# Fitting a nanobody to the charged helices of a DUF305 protein

The target, a bacterial DUF305 domain-containing protein, presents a helical surface where lysines and glutamates lie among glycines, alanines and aliphatic side chains. A binder must cover the nonpolar patches without stranding the neighbouring charges away from water. Every structure and outcome here reflects a model's prediction of the interface, not an experiment.

Target sequence: MKKSQMALLSLLVVMPLTGMAQKAEMNMTHNMPDSPASKEYMAGMQKMHHNMMAAMKEQDPDRAFASGMAEHHKGAIAMAETELKYGKDPEMRKMAQEIIKAQKGEIEQLEKWLQK

Starting nanobody (VHH): QVKLEESGGGSVQAGGSLRLSCAASGHISSLYTMGWFRQVPGKEREGVARIGTLYGKTWYADSVRDRFTISQDNAKNTVYLQMNSLKLEDTAIYYCTLDGIFYPDGVSEDAVWGQGTQVTVSS

A model of the two together, with the target as the first chain:
Amino acid sequence: MKKSQMALLSLLVVMPLTGMAQKAEMNMTHNMPDSPASKEYMAGMQKMHHNMMAAMKEQDPDRAFASGMAEHHKGAIAMAETELKYGKDPEMRKMAQEIIKAQKGEIEQLEKWLQK
Amino acid sequence: QVKLEESGGGSVQAGGSLRLSCAASGHISSLYTMGWFRQVPGKEREGVARIGTLYGKTWYADSVRDRFTISQDNAKNTVYLQMNSLKLEDTAIYYCTLDGIFYPDGVSEDAVWGQGTQVTVSS
């Protein structure tokens, strides 16, 4: 349940290869308000994308998954932290806190596995 | 258990500068946030500045933005607060914190707190 919802969000961020993905990225750039939150969301997305592409150069598919997914989760946590910095809605702030907690645990497992 | 060692406080004339340090030791995850809160006697604590290991994100209270700079030395698990152009209203006890989550309006229940460092600004 919860992991499926997170995977869907990361697929939107990670799949820049289709025309729809390119249009979404262009629309975000051209139509996004110049708020501090929007700038911070975009900066985090760029760092996540860079790190995931580097991580997925692993030749072993299990290592590529673990490394790439750890970087994906870090991007999700950064997004949630930006929400806690600028967001005011209690429901969304609570969801951000839950995302951080759950995904920090998964990052620890992925990174520990990678060090074997 | 995490411990925080604070240093760098003291007295300075208005317009002057001070630099606070806070070093964390013990078992620390790779993802954490450190920063400072301050408290004027008789008032509630307020956040001053925060910095996180994840992407080096920073936050500053509006009252200190552009005057204070937070930075980190990840090799030493140490954060620094450079306080420039100090004002009388910056006089407070400054508490270092370490937390796993970033809140602009507070810290989690699991936050670790330093013992506090007095900063006094005089005219």

Numbering runs sequentially along each chain, without an antibody scheme. Every swap is in the binder, and each mutant is built on and compared with the working design, the best so far.

## Tyr55Gln

Tyr55, in CDR2, lies against target Gly44, Lys47, Gly75 and Ala78. Its backbone hydrogen-bonds to Lys47, and it also bonds to the backbone of Gly75. With Tyr55Gln installed, the binder is predicted to be weaker, and no reliable pose emerges. A flexible amide is probably a poor substitute for a flat ring over such small residues.

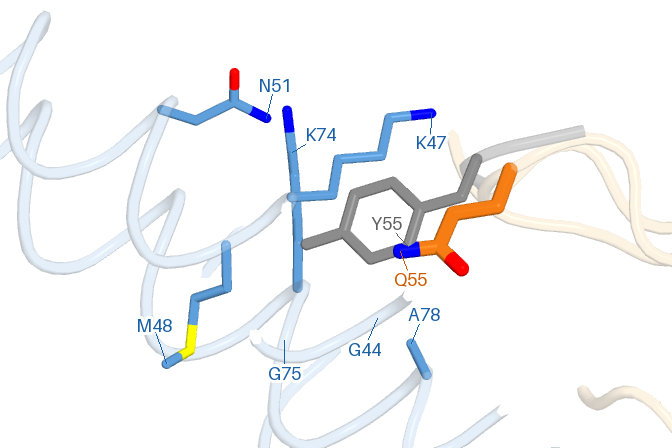
Tyr55Gln near target Gly44, Lys47, Gly75 and Ala78, with the old side chain gray, the new one orange and target residues blue. These views use one predicted model apiece and draw its polar contacts as dashes; the text goes by what most predictions agree on, which may be fewer bonds.

## Tyr55Phe

This swap keeps the ring that covers target Gly44 and Ala78 but removes its hydroxyl. The mutant shows a predicted loss of affinity. Its placement is uncertain, so the cause is too, but the ring alone appears insufficient here.

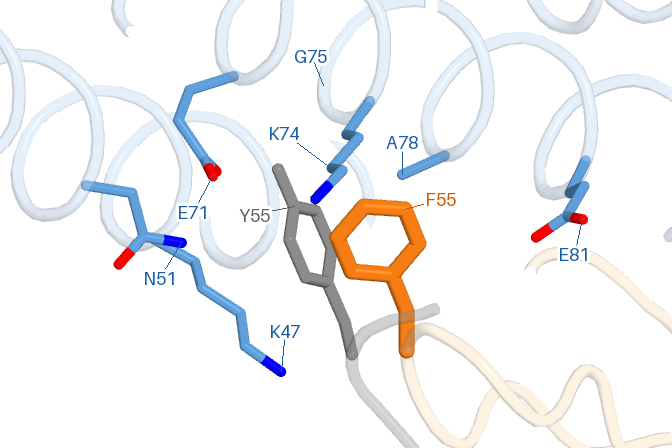
Tyr55Phe near target Lys47, Lys74, Gly75 and Ala78.

## Ser30Thr

Ser30, in CDR1, only grazes target Glu111. The modelled interaction with the Ser30Thr mutant is essentially unaffected. Threonine makes the same glancing contact, suggesting that an extra methyl has little to do at this edge. Serine stays.

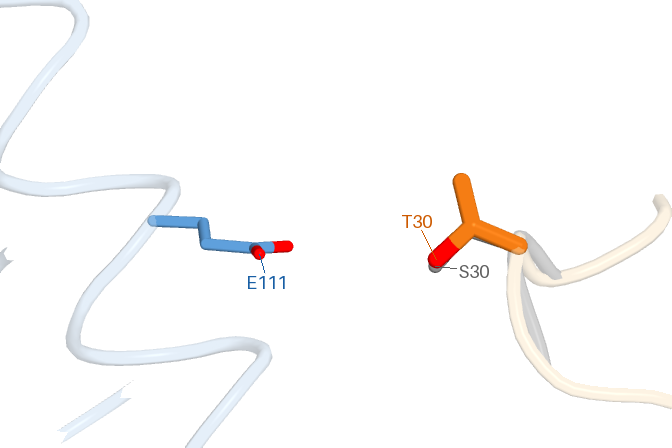
Ser30Thr beside target Glu111.

## Ser29Arg + Leu54Tyr

Ser29 brushes target Lys104 and Glu108, while Leu54, in CDR2, rests on Lys74, Ile77 and Ala78. With both swaps installed, the binder is expected to be inferior, and it finds no dependable pose. Arginine could repel Lys104, or tyrosine could crowd the leucine's patch, but the two effects cannot be separated.

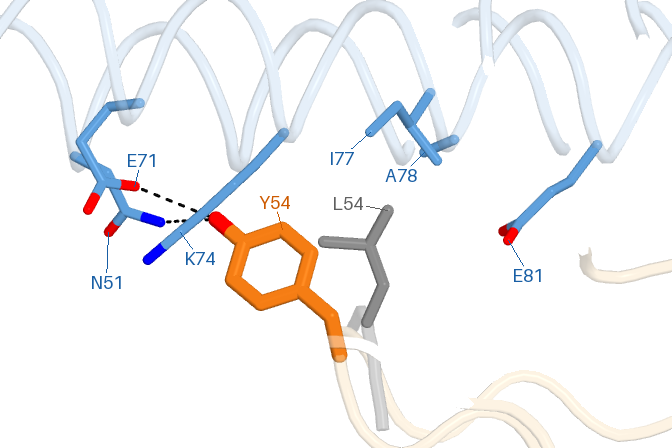
Leu54Tyr near target Lys74, Ile77 and Ala78.

## Leu54Gly + Tyr55Leu

Together, binder Leu54 and Tyr55 cover the target from Gly44 and Lys47 across to Ile77 and Ala78. Predicted affinity falls for this mutant, whose binding position is unresolved. Deleting one side chain and shrinking the other plausibly removes too much nonpolar surface, though neither swap can be singled out.

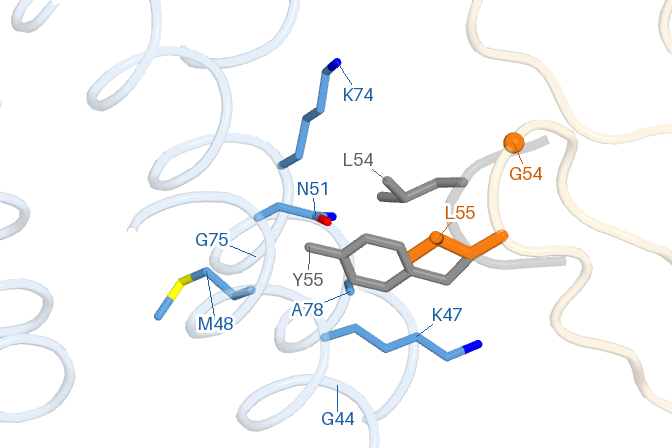
Leu54Gly + Tyr55Leu laid onto the working design's pose, near target Gly44, Lys47, Lys74 and Ala78.

## Thr58Ser

Thr58, in CDR2, hydrogen-bonds through its backbone to target Lys85. The computed interaction is about the same with Thr58Ser. Serine keeps no consistent target contact, so that bond seems to contribute little. The working design retains threonine.

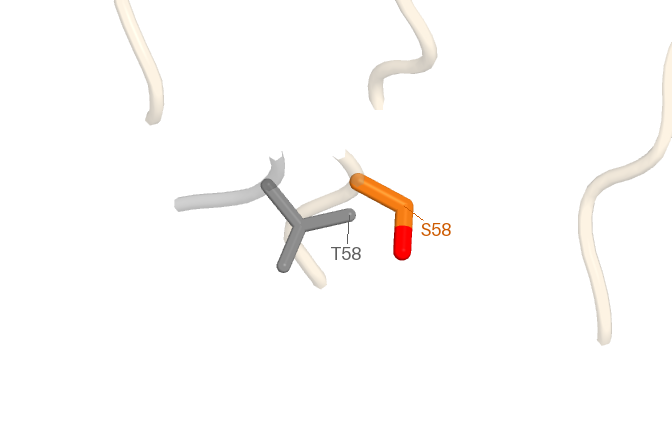
Thr58Ser, with no target residue close enough to be drawn.

## Leu54Arg

Leu54 meets target Ile77, Ala78 and Lys74 with a purely hydrocarbon side chain. With Leu54Arg installed, the binder is predicted to be poorer, and the model cannot place it with confidence. A positive charge on a nonpolar patch, next to a lysine, is a likely mismatch.

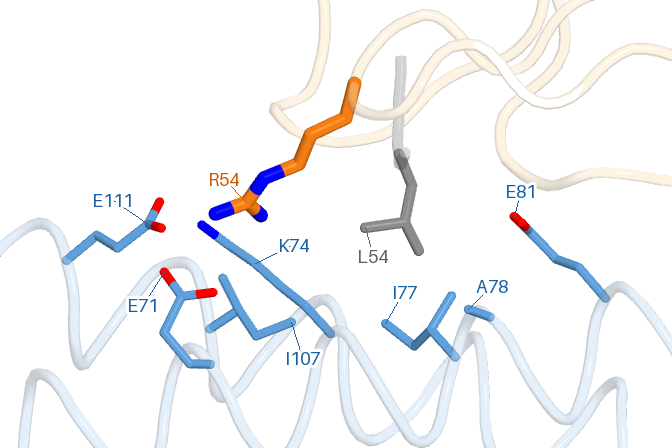
Leu54Arg laid onto the working design's pose, near target Lys74, Ile77 and Ala78.

## Tyr55Ser

This swap trades the phenol spanning target Gly44, Lys47, Gly75 and Ala78 for a short alcohol. The result is a predicted affinity loss, with no trustworthy pose. Serine has a hydroxyl but presumably lacks the reach and surface to stand in for tyrosine.

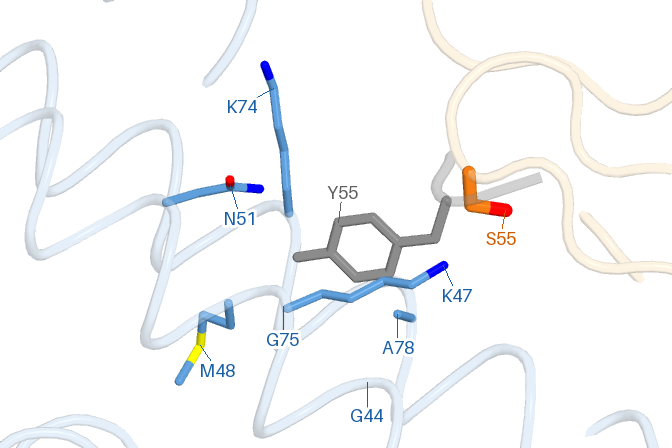
Tyr55Ser laid onto the working design's pose, near target Gly44, Lys47, Gly75 and Ala78.

## Tyr55Phe + Lys57Leu

Tyr55 bonds to the backbone of target Gly75, while binder Lys57 forms salt bridges with Glu40 and Glu81 and a hydrogen bond to the backbone of Ala78. The predicted interaction suffers in this mutant, and its pose is unsettled. Tyr55Phe is already unfavorable alone, so this says little about leucine at position 57.

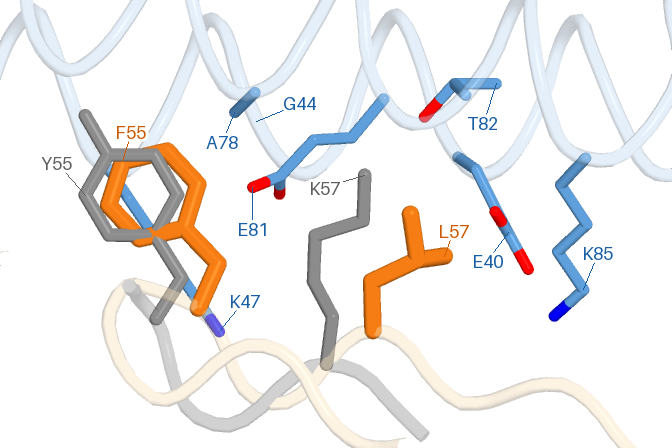
Tyr55Phe + Lys57Leu near target Glu40, Gly44, Lys47, Ala78 and Glu81.

## Leu31Ile

Leu31, in CDR1, leans on target Lys104 and hydrogen-bonds to it through the backbone. With Leu31Ile installed, the binder is predicted to be superior, and this becomes the working design.

Isoleucine keeps both contacts. Elsewhere, binder Lys57 now lies against Glu40 and Glu81 but loses its Glu81 salt bridge, and Tyr55 loses its bond to Gly75. Neither lost bond therefore seems essential. Branching nearer the backbone may steady the loop, but the contacts do not explain the gain.

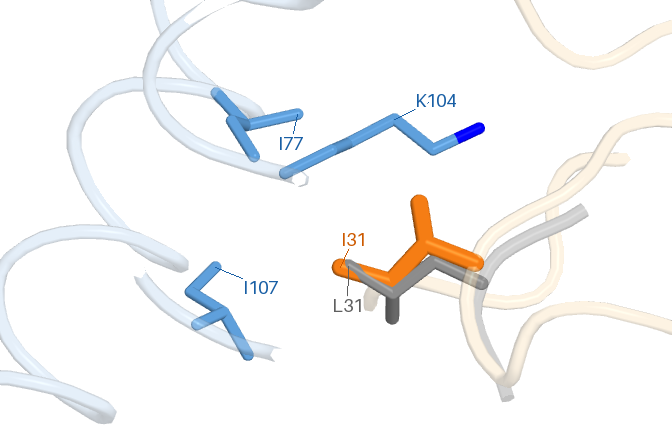
Leu31Ile near target Ile77, Lys104 and Ile107.

## Gly52Ser

Gly52, in CDR2, has no lasting contact with the target. The Gly52Ser mutant brings a predicted affinity gain and is carried forward. Serine hydrogen-bonds to target Glu81, and binder Phe102 picks up contact with Lys85. A small hydroxyl probably suits this spot because it gives the carboxylate a partner while taking little room.

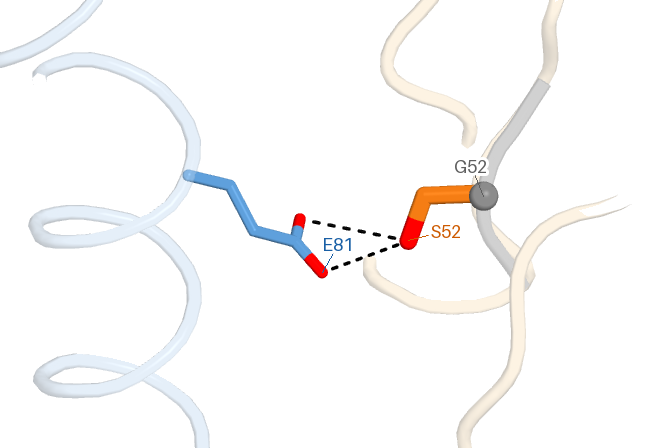
Gly52Ser beside target Glu81.

## Gly100Glu + Ser108Thr

In CDR3, the backbone of Gly100 hydrogen-bonds to target Lys104, while Ser108 makes no regular target contact. The modelled interaction benefits, and both swaps join the working design. Glu100 preserves the backbone bond and adds a salt bridge to Lys104, whereas Thr108 remains uninvolved. The charge pair is the likelier explanation, although neither swap is tested alone.

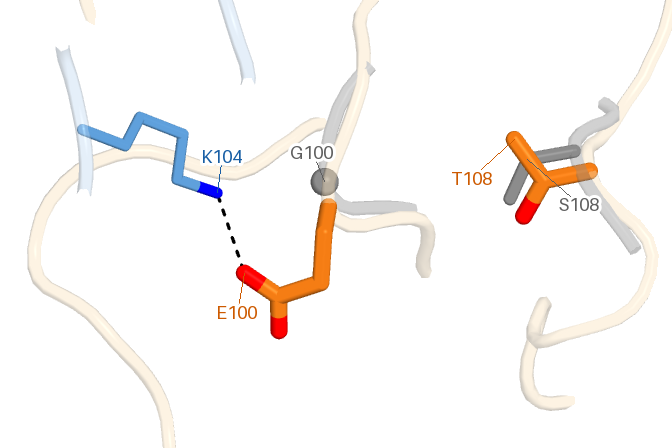
Gly100Glu + Ser108Thr, with target Lys104.

## Ser29Ile + Tyr55Trp

Ser29 skims target Lys104 and Glu108, and Tyr55 now rests on Gly44, Lys47 and Ala78. With these swaps installed, the binder is predicted to be far inferior.

Tryptophan extends its contacts to target Met48, Lys74 and Gly75, and isoleucine only grazes Lys104. Meanwhile, binder Glu100 loses its salt bridge to Lys104. The larger ring may shift the binder, or isoleucine may disturb the lysine. Either way, touching more of the target does not guarantee a better fit.

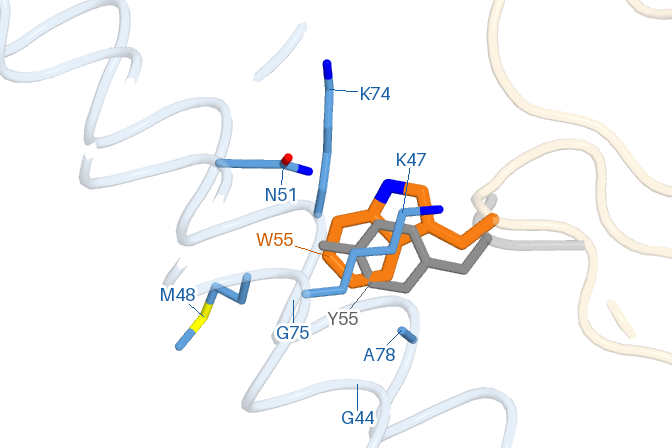
Tyr55Trp near target Gly44, Lys47, Met48, Lys74, Gly75 and Ala78.

## Lys57Leu + Tyr103Leu

At this stage, binder Lys57 forms a salt bridge with target Glu40, lies along Glu81 and Thr82, and hydrogen-bonds to Thr82. Tyr103, in CDR3, contacts Gln97. Predicted affinity rises, and this mutant becomes the working design.

Leu57 sits against target Glu81 and Lys85. Leu103 keeps Gln97 and reaches Leu84, and binder Ile101 also gains Gln97. Nonpolar contact, including with the hydrocarbon stems of charged residues, may outweigh an exposed salt bridge. The credit belongs to the pair, since neither swap is isolated.

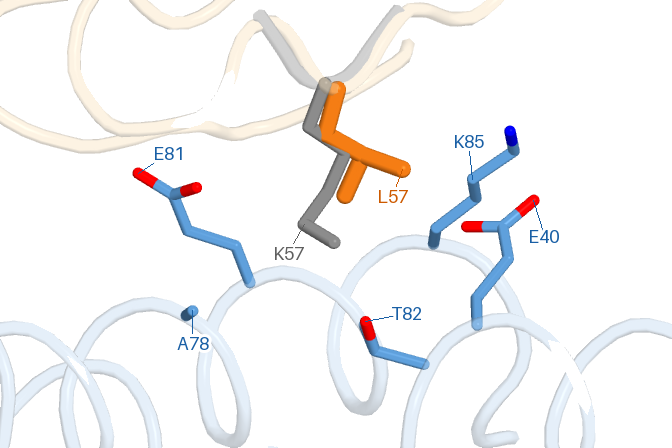
Lys57Leu near target Glu40, Glu81, Thr82 and Lys85.

## Ser52Tyr

Binder Ser52 hydrogen-bonds to target Glu81. The computed interaction suffers greatly with Ser52Tyr, and no credible pose remains. Tyrosine also carries a hydroxyl, but on a long, rigid side chain that probably cannot fit where glycine and serine do.

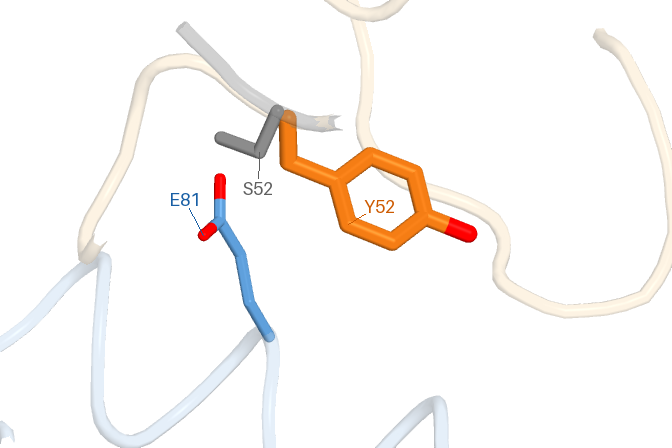
Ser52Tyr laid onto the working design's pose, beside target Glu81.

## Phe102Asn

Phe102, in CDR3, lies across target Glu81 and Lys85. With Phe102Asn installed, the binder is expected to be much weaker.

Asparagine retains only Glu81. Binder Leu57 leaves Glu81 and Lys85 for Ala78, and Tyr55 regains its contact and hydrogen bond with Gly75, which evidently does not compensate. The phenyl ring likely covers the stems of the charged pair and helps hold Leu57 there, a job for which a small amide is ill suited.

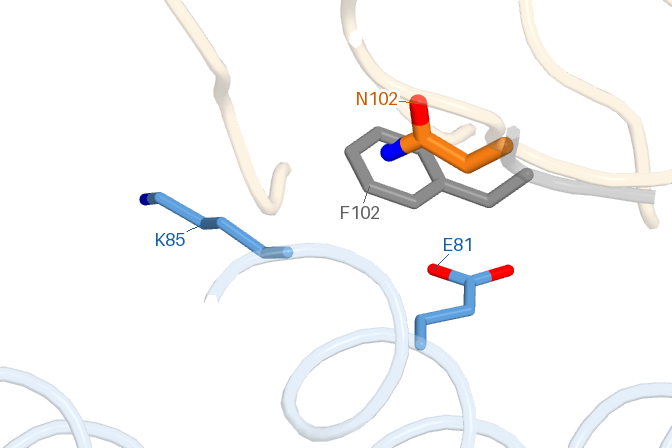
Phe102Asn near target Glu81 and Lys85.

## Leu57Met

Binder Leu57 nestles against target Glu81 and Lys85. The Leu57Met mutant has roughly equal predicted affinity. Methionine keeps those contacts and reaches Glu40 and Thr82, but its flexibility may offset the added coverage. Leucine stays.

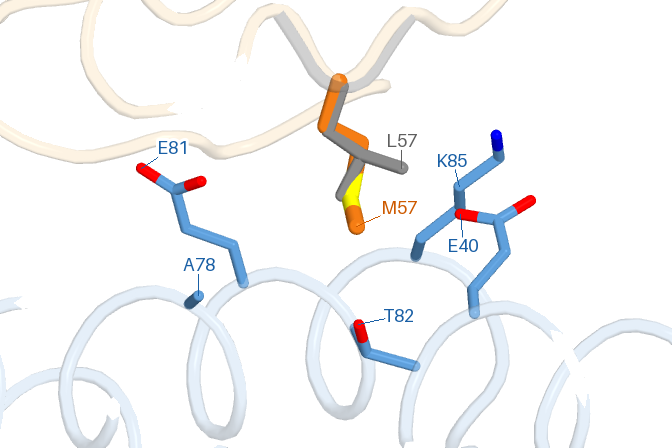
Leu57Met near target Glu40, Glu81, Thr82 and Lys85.

## The resulting design

The best design carries Leu31Ile + Gly52Ser + Lys57Leu + Gly100Glu + Tyr103Leu + Ser108Thr. It is predicted to bind far better than the starting nanobody, with a confidently modelled interface.

Final sequence: QVKLEESGGGSVQAGGSLRLSCAASGHISSIYTMGWFRQVPGKEREGVARISTLYGLTWYADSVRDRFTISQDNAKNTVYLQMNSLKLEDTAIYYCTLDEIFLPDGVTEDAVWGQGTQVTVSS

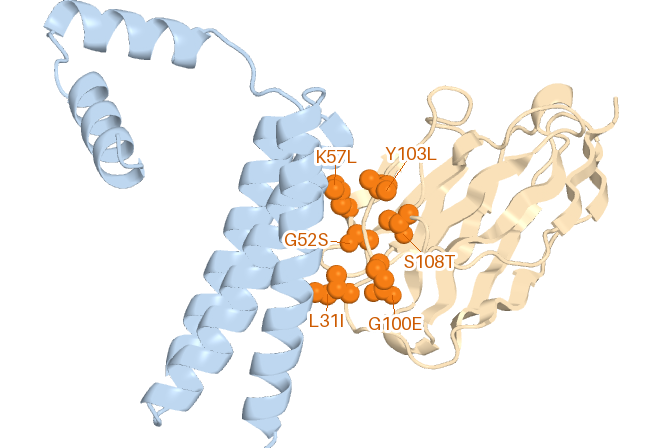
The whole final complex, with the target pale blue, the binder pale orange and side chains that differ from the start as orange spheres.

## What this target wants

The predictions favor keeping binder Leu54 on target Lys74, Ile77 and Ala78, and Tyr55 over Gly44, Lys47 and Ala78. Every mutant that alters either position fares worse, although some carry a second swap.

Around target Glu81 and Lys85, they favor a small hydrogen-bond donor at binder position 52, the ring of Phe102, and leucine or methionine at 57. Binder Ile101, Leu103 and Pro104 continue the nonpolar cover over target Leu84, Gln97 and Ile100. Target Lys104 is best met by binder Ile31 and an acidic side chain at 100, with Ser29 also hydrogen-bonding to it in the final model. The support for Leu57, Glu100 and Leu103 comes from paired swaps.

Binder positions 30 and 58 accept serine or threonine with little predicted difference. The changes to avoid are bulk at 52, positive charge at 54, replacing the tyrosine at 55, even with another aromatic, and a small polar residue at 102.